# Side-chain changes in a nanobody designed against a Thoeris anti-defense 2-like protein

The target was the Thoeris anti-defense 2-like domain-containing protein of *Ligilactobacillus murinus*.

Target sequence: MNIQQATRGASLNIQLGMRRKFWRKDKLVLKPTNTQNCTEMYREGKILSSRWNPNAEDLTANDWEVCAINAEENV

Starting nanobody, numbered sequentially along the chain: EVQLVESGGGLVRAGGSLRLSCAASLRIFSRPDSVAGWFRQDPGKEREFVAAINSDGSYTSYPDSVKGRFTISKDNARNAVYLQMNNLKPEDTAVYYCAVYTLDPTTDEWYQYWGQGTQVTVSS

Modelled complex:
């Protein structure tokens, strides 16, 4: 999905975030917010930073997915 | 209309096990970009996250309170999601809800569907 679709999905529940598919191995998940933290970055379910700054490739990507913020375990 | 139906709840002694099932009326758990999960709620409190699984089953997620004891799984052929609950504690007593979040490519809208819930009671 694109970033707009992912952002809408991630906003449906406090436990949901979004990521690029190739970030799975780095266990990075973004949480978009309407707070002063803007879009928060999480790694392994722990907050890493706030105010994530996308590059143009991120804004135009079609490999976005919705996932749980602490989606660090594989089945 | 999508309907989710939970089953497998009941009364169990502390240390026991239960397996919850969530059946859907439509093939929804295998849709690309879907996220299925389990939530639980005590009366008068907000729903608490328990487990999540993505559409291809490659990722799961659990809070620390249930990690190592609860396992979410799915069976796309049976159009169902499961929660295996082991080593149950009295604090696990709640109504357990199945949910799914899915993006419909034809409407470009996100939908969330919730079951009616199943009671789990863990006696000491």
């Amino acid at each position: 999905m694109n970033i707009q679709q992912a952002t809408r999905g991630a906003s449906l529940n406090i436990q949901l975030g979004m990521r690029r598919k190739f970030w799975r191995k780095d266990k990075l998940v973004l949480k978009p917010t309407n707070t002063q933290n803007c879009t928060e970055m999480y790694r392994e379910g722990k907050i890493l930073s706030s105010r994530w700054n996308p590059n143009a490739e991120d804004l135009t990507a079609n490999d976005w997915e919705v996932c749980a913020i602490n989606a660090e375990e594989n089945v | 209309e999508v309907q989710l139906v939970e089953s497998g709840g009941g009364l169990v002694r502390a240390g026991g096990s239960l397996r919850l099932s969530c059946a859907a009326s439509l093939r929804i758990f295998s849709r690309p970009d879907s996220v299925a999960g389990w939530f639980r709620q005590d009366p008068g409190k907000e729903r608490e996250f328990v487990a999540a699984i993505n559409s291809d089953g490659s990722y799961t997620s659990y809070p620390d309170s249930v990690k190592g004891r609860f396992t979410i799984s799915k069976d796309n052929a049976r159009n169902a999601v499961y929660l295996q609950m082991n080593n149950l504690k009295p604090e696990d007593t709640a109504v357990y809800y199945c949910a799914v979040y899915t993006l419909d490519p034809t409407t470009d809208e996100w939908y969330q569907y919730w079951g009616q819930g199943t009671q789990v009671t863990v006696s000491s």

Every structure described here, and every rise, fall or lack of change in binding, was computed rather than measured.

## 1. Position 61

The first candidate changed S to I at position 61, in CDR2, where the serine had touched and hydrogen-bonded to target N70. Predicted binding was weaker than for the starting design, which remained the template, the best design so far. Isoleucine lay against target A68, N70 and A71, but its hydrocarbon side chain could not hydrogen-bond, and the added contact apparently did not compensate.

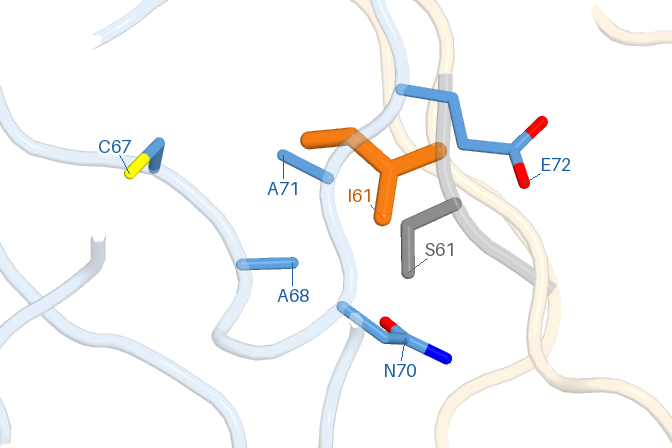
S to I at position 61 near target A68, N70 and A71, with the old side chain gray, the new one orange and target residues blue. These views use one predicted model apiece and draw its polar contacts as dashes; the discussion ignores those that don't recur across predictions.

## 2. Positions 61 and 101

S to K at position 61 was paired with Y to F at position 101, in CDR3. The serine had bonded to target N70, while the tyrosine had rested on target L12, N13 and L16 and hydrogen-bonded to N13. Computed binding went down. Lysine bonded to the backbone of target A68 instead and brought its positive charge near target R19, a possible source of repulsion. Phenylalanine kept only the leucine contacts.

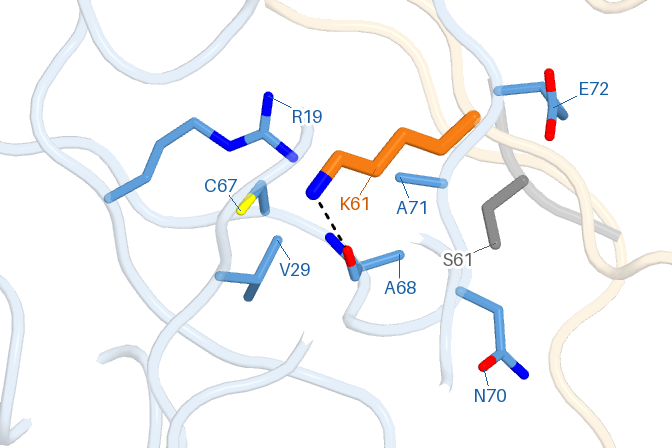
S to K at position 61, with target R19, A68 and N70.

## 3. Positions 35 and 59

This candidate changed V to D at position 35 (CDR1) and Y to L at position 59 (CDR2). The valine had contacted target V66, and the tyrosine had lain against target R19 and R24, hydrogen-bonding to R24. The pair came out behind in the prediction. Aspartate, a poor partner for a hydrophobic side chain, only grazed V66. Leucine touched target R24 and E73 without a hydrogen bond, and binder D108 lost its links to target R8. Either change could have been responsible.

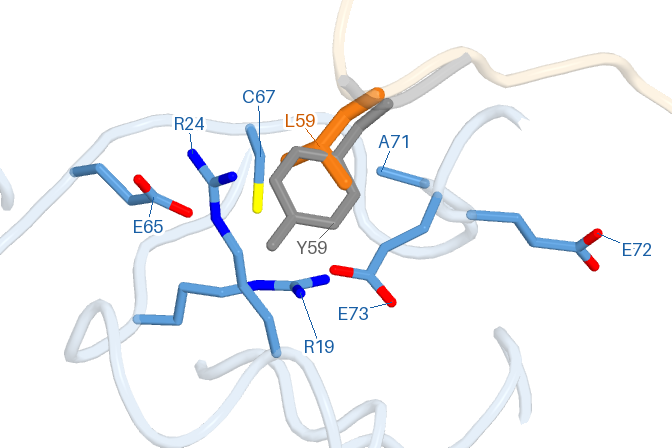
Y to L at position 59, with target R19, R24 and E73.

## 4. Position 109

E to D at position 109 shortened a CDR3 side chain that only brushed target R8. Predicted binding was essentially unchanged, and the template was kept. Aspartate retained the negative charge and the marginal contact, so little at the interface differed.

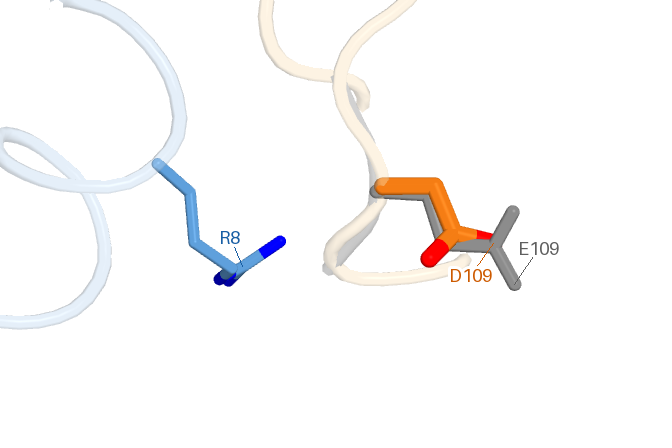
E to D at position 109, with target R8.

## 5. Position 103

In CDR3, L to F at position 103 replaced a leucine that lay against target M1 and Q5. The modelled interaction got stronger, and this candidate became the template. Phenylalanine contacted Q5, while binder Y59 gained a hydrogen bond to the backbone of target A68. A broad ring may cover the helix surface at Q5 better, although the contacts alone did not explain the gain.

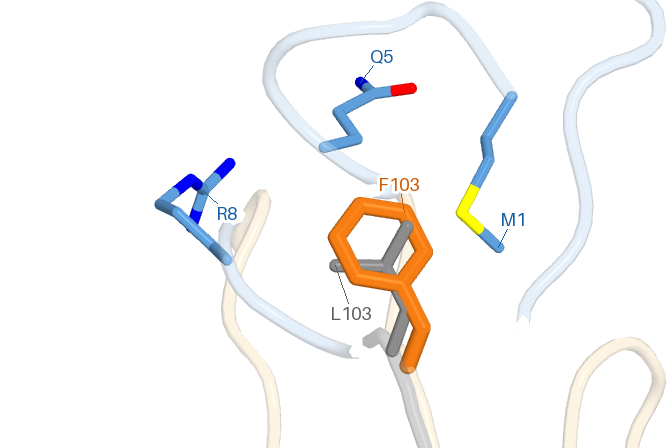
L to F at position 103, with target M1, Q5 and R8.

## 6. Positions 101 and 112

Y to F at position 101 accompanied Q to S at position 112, also in CDR3. The tyrosine had contacted target L12, N13 and L16, with a hydrogen bond to N13; the glutamine had skimmed L12. Computed binding held about level, and neither change was adopted. Phenylalanine kept the packing without the hydrogen bond, and serine remained peripheral. The ring thus seemed to matter more than its hydroxyl, pointing to K61 as the likelier burden in candidate 2.

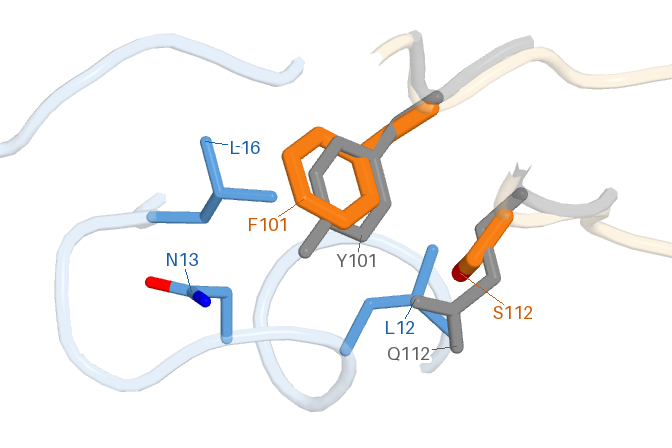
Y to F at position 101 and Q to S at position 112, with target L12, N13 and L16.

## 7. Positions 59, 101 and 103

The changes were Y to F at position 59, Y to K at position 101 and F to L at position 103. In the template, Y59 touched target C67, A71 and E73 and bonded to the A68 backbone, Y101 covered target L12, N13 and L16, and F103 met target Q5. Predicted binding was far weaker. The candidate could not be placed reliably on the target, so its contacts were unknown. A charge beside the target's leucines was a plausible cause, but was not tested alone.

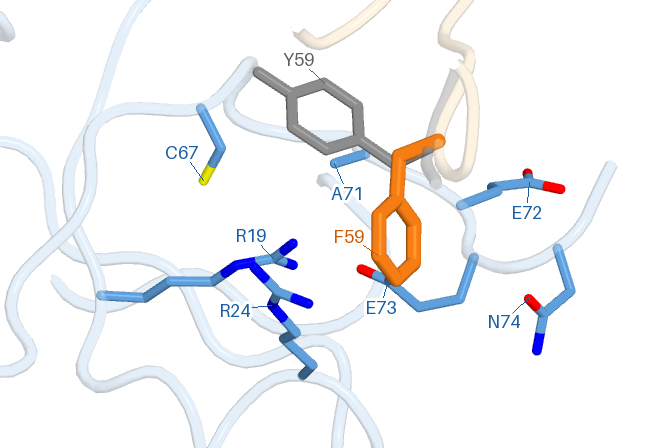
Y to F at position 59, laid onto the template's pose, with target C67, A71 and E73.

## 8. Positions 60 and 109

T to E at position 60 (CDR2) came with E to W at position 109. The threonine's backbone had hydrogen-bonded to that of target E72, and the glutamate had grazed target R8. This candidate was predicted to bind more weakly. E60 kept the backbone bond and reached target N74, while W109 remained marginal. The contacts gave no clear cause, though adding negative charge near the target's acidic tail, or removing it near R8, may have been unfavorable.

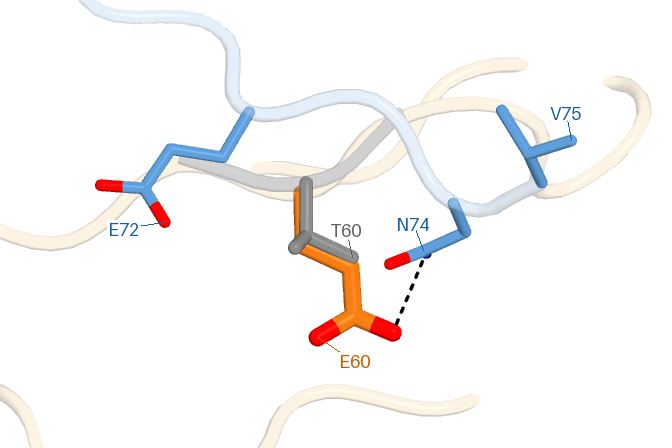
T to E at position 60, with target E72, N74 and V75.

## 9. Positions 58 and 61

Within CDR2, S to G at position 58 was combined with S to K at position 61. S58 had made a backbone hydrogen bond with target N74, and S61 had bonded to target N70. The modelled interaction got weaker. Glycine made no lasting contact, and lysine lay on target A68 and N70 without a hydrogen bond. Binder D56 gained a salt bridge to target R24, but T60 and Y62 lost their backbone bonds to the target, suggesting that CDR2's grip on the tail had loosened.

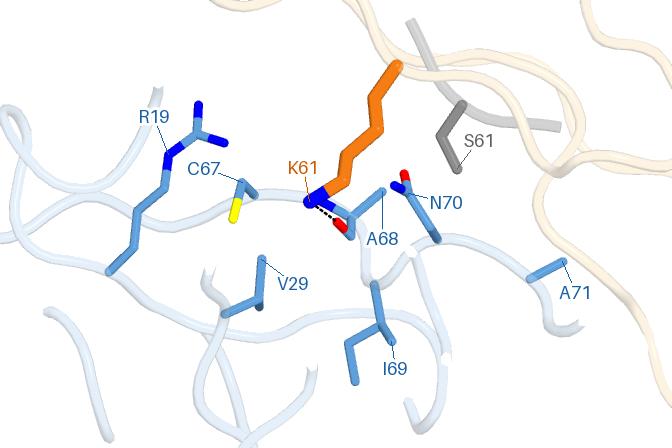
S to K at position 61, with target A68, N70 and A71.

## 10. Positions 31, 52 and 56

This candidate changed R to S at position 31 (CDR1), with A to I at position 52 and D to E at position 56 (both CDR2). The alanine had just reached target A68; the others had no stable contact. Computed binding went up, and all three changes entered the template. Isoleucine settled against A68, the longer glutamate formed a salt bridge with target R24, and S31 stayed clear. Binder Y59 shifted toward target R24 and E72, giving up its bond to A68. Added reach at 52 and 56 probably helped, though no change was isolated.

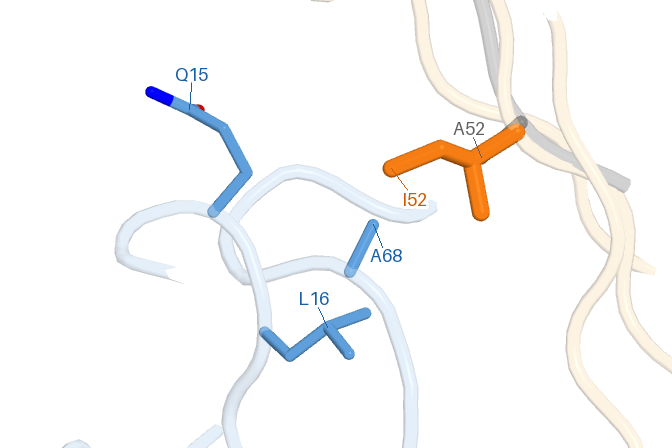
A to I at position 52, with target Q15, L16 and A68.

## 11. Position 112

Q to S at position 112 was now made alone, replacing a glutamine at the fringe of target L12. The candidate came out about even in the prediction, leaving the template as it was. Serine was equally peripheral, which supported the reading that Y to F at position 101 had been roughly neutral in candidate 6.

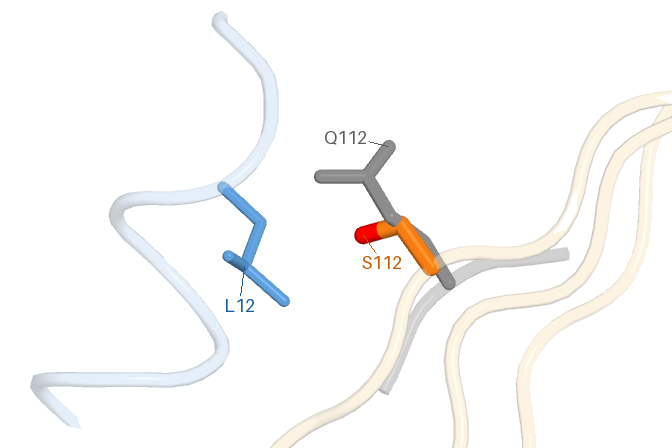
Q to S at position 112, with target L12.

## 12. Positions 33 and 34

In CDR1, D to Y at position 33 was paired with S to N at position 34. The aspartate had touched target M1, and the serine had no consistent partner. The candidate was predicted to bind more tightly and became the template. Y33 lay against M1, N34 made no lasting contact, and binder Y59 regained target A71. An aromatic ring plausibly suited methionine better than a carboxylate did, although N34 may have contributed indirectly.

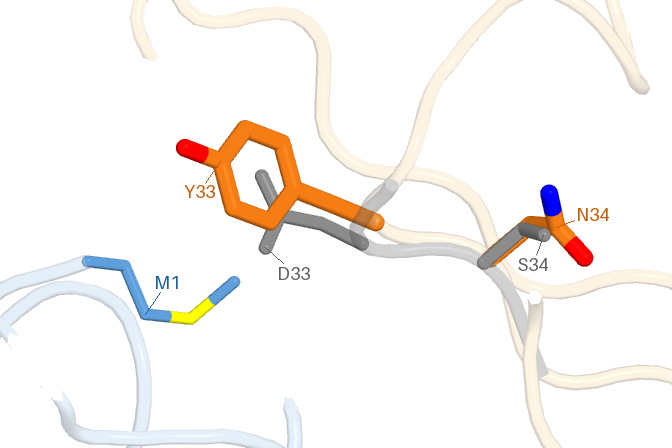
D to Y at position 33 and S to N at position 34, with target M1.

## 13. Positions 33 and 103

Y to F at position 33 was joined by F to E at position 103. Both original rings touched target M1 in this template, and F103 also met target Q5. Computed binding went down sharply. Neither replacement held a contact, and binder D108 lost its salt bridge and backbone bond to target R8. Putting a charge into this largely nonpolar cluster was the likelier cause, but loss of the tyrosine hydroxyl could not be excluded.

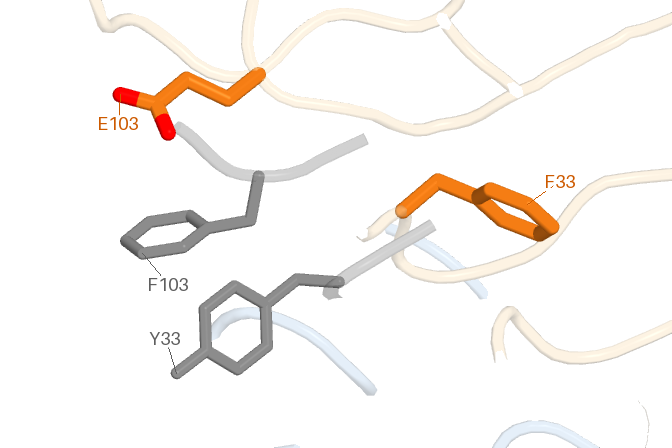
F to E at position 103 and Y to F at position 33, with the old binder laid onto the new pose and no target residue near enough to draw.

## 14. Position 110

W to Y at position 110 altered a CDR3 residue that contacted target M1, R8, G9, L12 and V66 and hydrogen-bonded to the Q5 backbone. The modelled interaction got much weaker. Tyrosine kept that bond and lay along the target helix from Q5 to L12, but no longer reached M1 or V66. The larger indole was apparently needed to span this hydrophobic site.

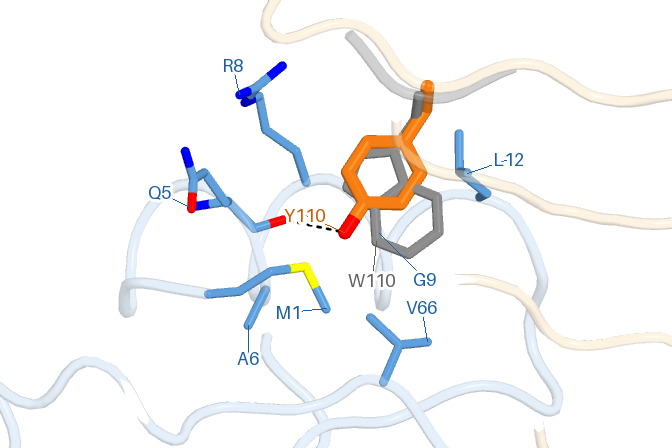
W to Y at position 110, with target M1, Q5, R8, G9, L12 and V66.

## 15. Positions 34, 52 and 56

The candidate carried N to T at position 34, I to A at position 52 and E to D at position 56. N34 had no regular partner, I52 rested on target A68, and E56 paired with target R24. It came out behind in the prediction. Alanine scarcely reached A68, aspartate lost the salt bridge, and threonine made no stable contact. This mirrored candidate 10 and again suggested that length mattered at 52, 56 or both.

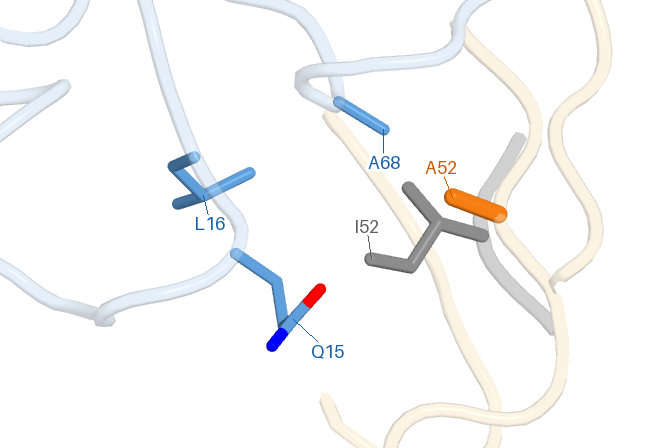
I to A at position 52, with target Q15, L16 and A68.

## 16. Positions 52, 57 and 103

I to A at position 52, G to E at position 57 (CDR2) and F to L at position 103 were made together. I52 had touched target A68, the G57 backbone had bonded to target N74, and F103 had contacted target M1 and Q5. Predicted binding was much weaker. E57 and L103 preserved those contacts, but alanine nearly lost A68. Binder E56 gained a salt bridge to target K21 while approaching the like-charged target E65. Smaller hydrophobic side chains and repulsion may have combined, though the contacts only partly explained so large a drop.

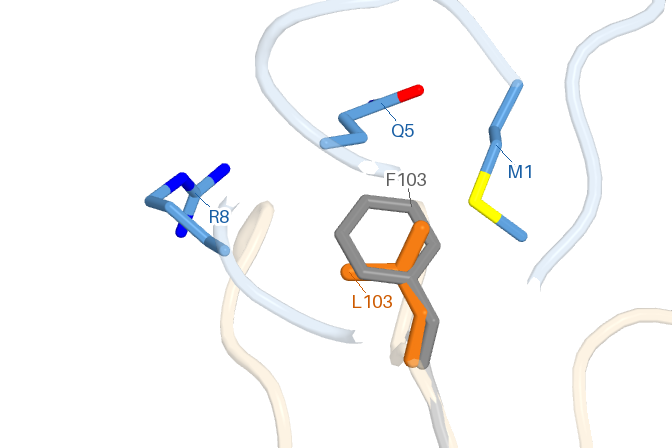
F to L at position 103, with target M1, Q5 and R8.

## 17. Positions 61 and 101

S to K at position 61 was combined with Y to N at position 101. The serine had bonded to target N70, and the tyrosine had covered target L12, N13 and L16. This candidate came out far behind in the prediction. Lysine bonded to target Q15 instead, binder Y62 lost its backbone bond to N70, and asparagine touched only L12. Losing the ring over the leucines probably compounded the disturbance at 61.

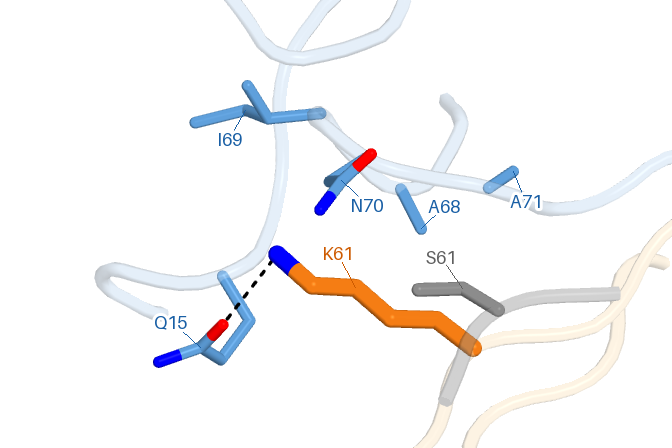
S to K at position 61, with target Q15, A68 and N70.

## 18. Position 60

T to S at position 60 removed a methyl group from a residue that touched target N74 and shared a backbone hydrogen bond with target E72. Computed binding barely moved, and the template stood. Serine kept the backbone bond and hydrogen-bonded to N74, so either small hydroxyl side chain seemed adequate.

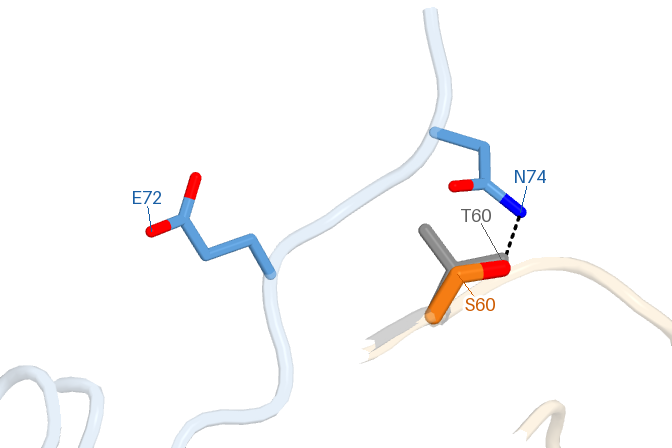
T to S at position 60, with target E72 and N74.

## 19. Positions 61 and 103

S to E at position 61 came with F to T at position 103, replacing the serine bonded to target N70 and the ring against target M1 and Q5. The candidate was predicted to bind far more weakly. Glutamate bonded to the backbone of target E72 but sat near its negative charge, and threonine held no contact. The nanobody shifted, losing links from Y33, E56 and G57 while its framework made new ones. Both ends of the interface had probably been unsettled.

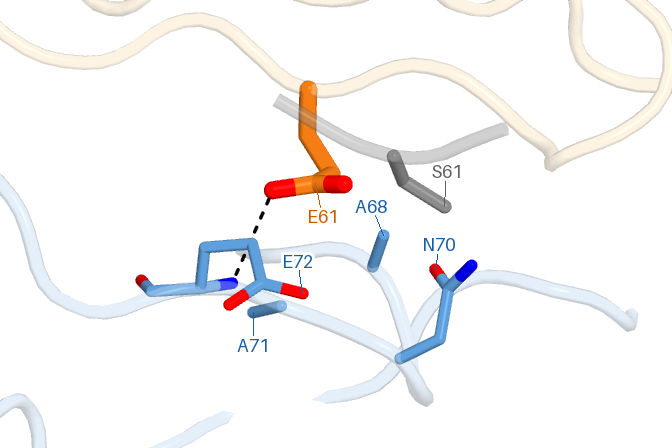
S to E at position 61, with target A68, N70, A71 and E72.

## 20. What the target favored

The best design was candidate 12, which came out far ahead of the start in the prediction and had a confidently modelled interface. It carried S31, Y33, N34, I52, E56 and F103.

Its sequence was: EVQLVESGGGLVRAGGSLRLSCAASLRIFSSPYNVAGWFRQDPGKEREFVAIINSEGSYTSYPDSVKGRFTISKDNARNAVYLQMNNLKPEDTAVYYCAVYTFDPTTDEWYQYWGQGTQVTVSS

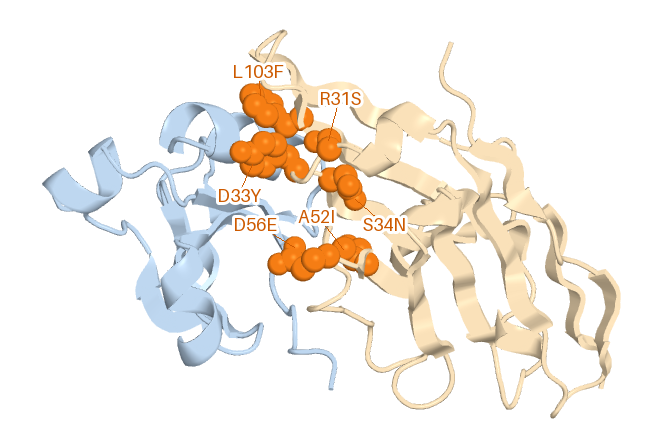
The whole final complex, with the target pale blue, the binder pale orange and side chains that differ from the start as orange spheres.

Around the target's N-terminal helix, the predictions favored large aromatic side chains. Single changes supported tryptophan over tyrosine at binder position 110 and phenylalanine over leucine at 103. Combined changes pointed to tyrosine at 33, against target M1, and either tyrosine or phenylalanine at 101, over target L12 and L16. Binder D108 complemented these rings with a salt bridge to target R8, and V35 supplied a nonpolar partner for target V66.

In CDR2, the predictions favored serine at 61 for target N70, threonine or serine at 60, and intact backbone bonds to the target's tail. With less certainty, they favored isoleucine at 52 against target A68, glutamate at 56 to reach target R24, and keeping tyrosine at 59. Positions 109 and 112 tolerated the conservative changes tried. The changes to avoid, on these predictions, were a smaller ring at 110, larger side chains at 61 and, judging from combinations only, charged or small polar residues at 101 and 103.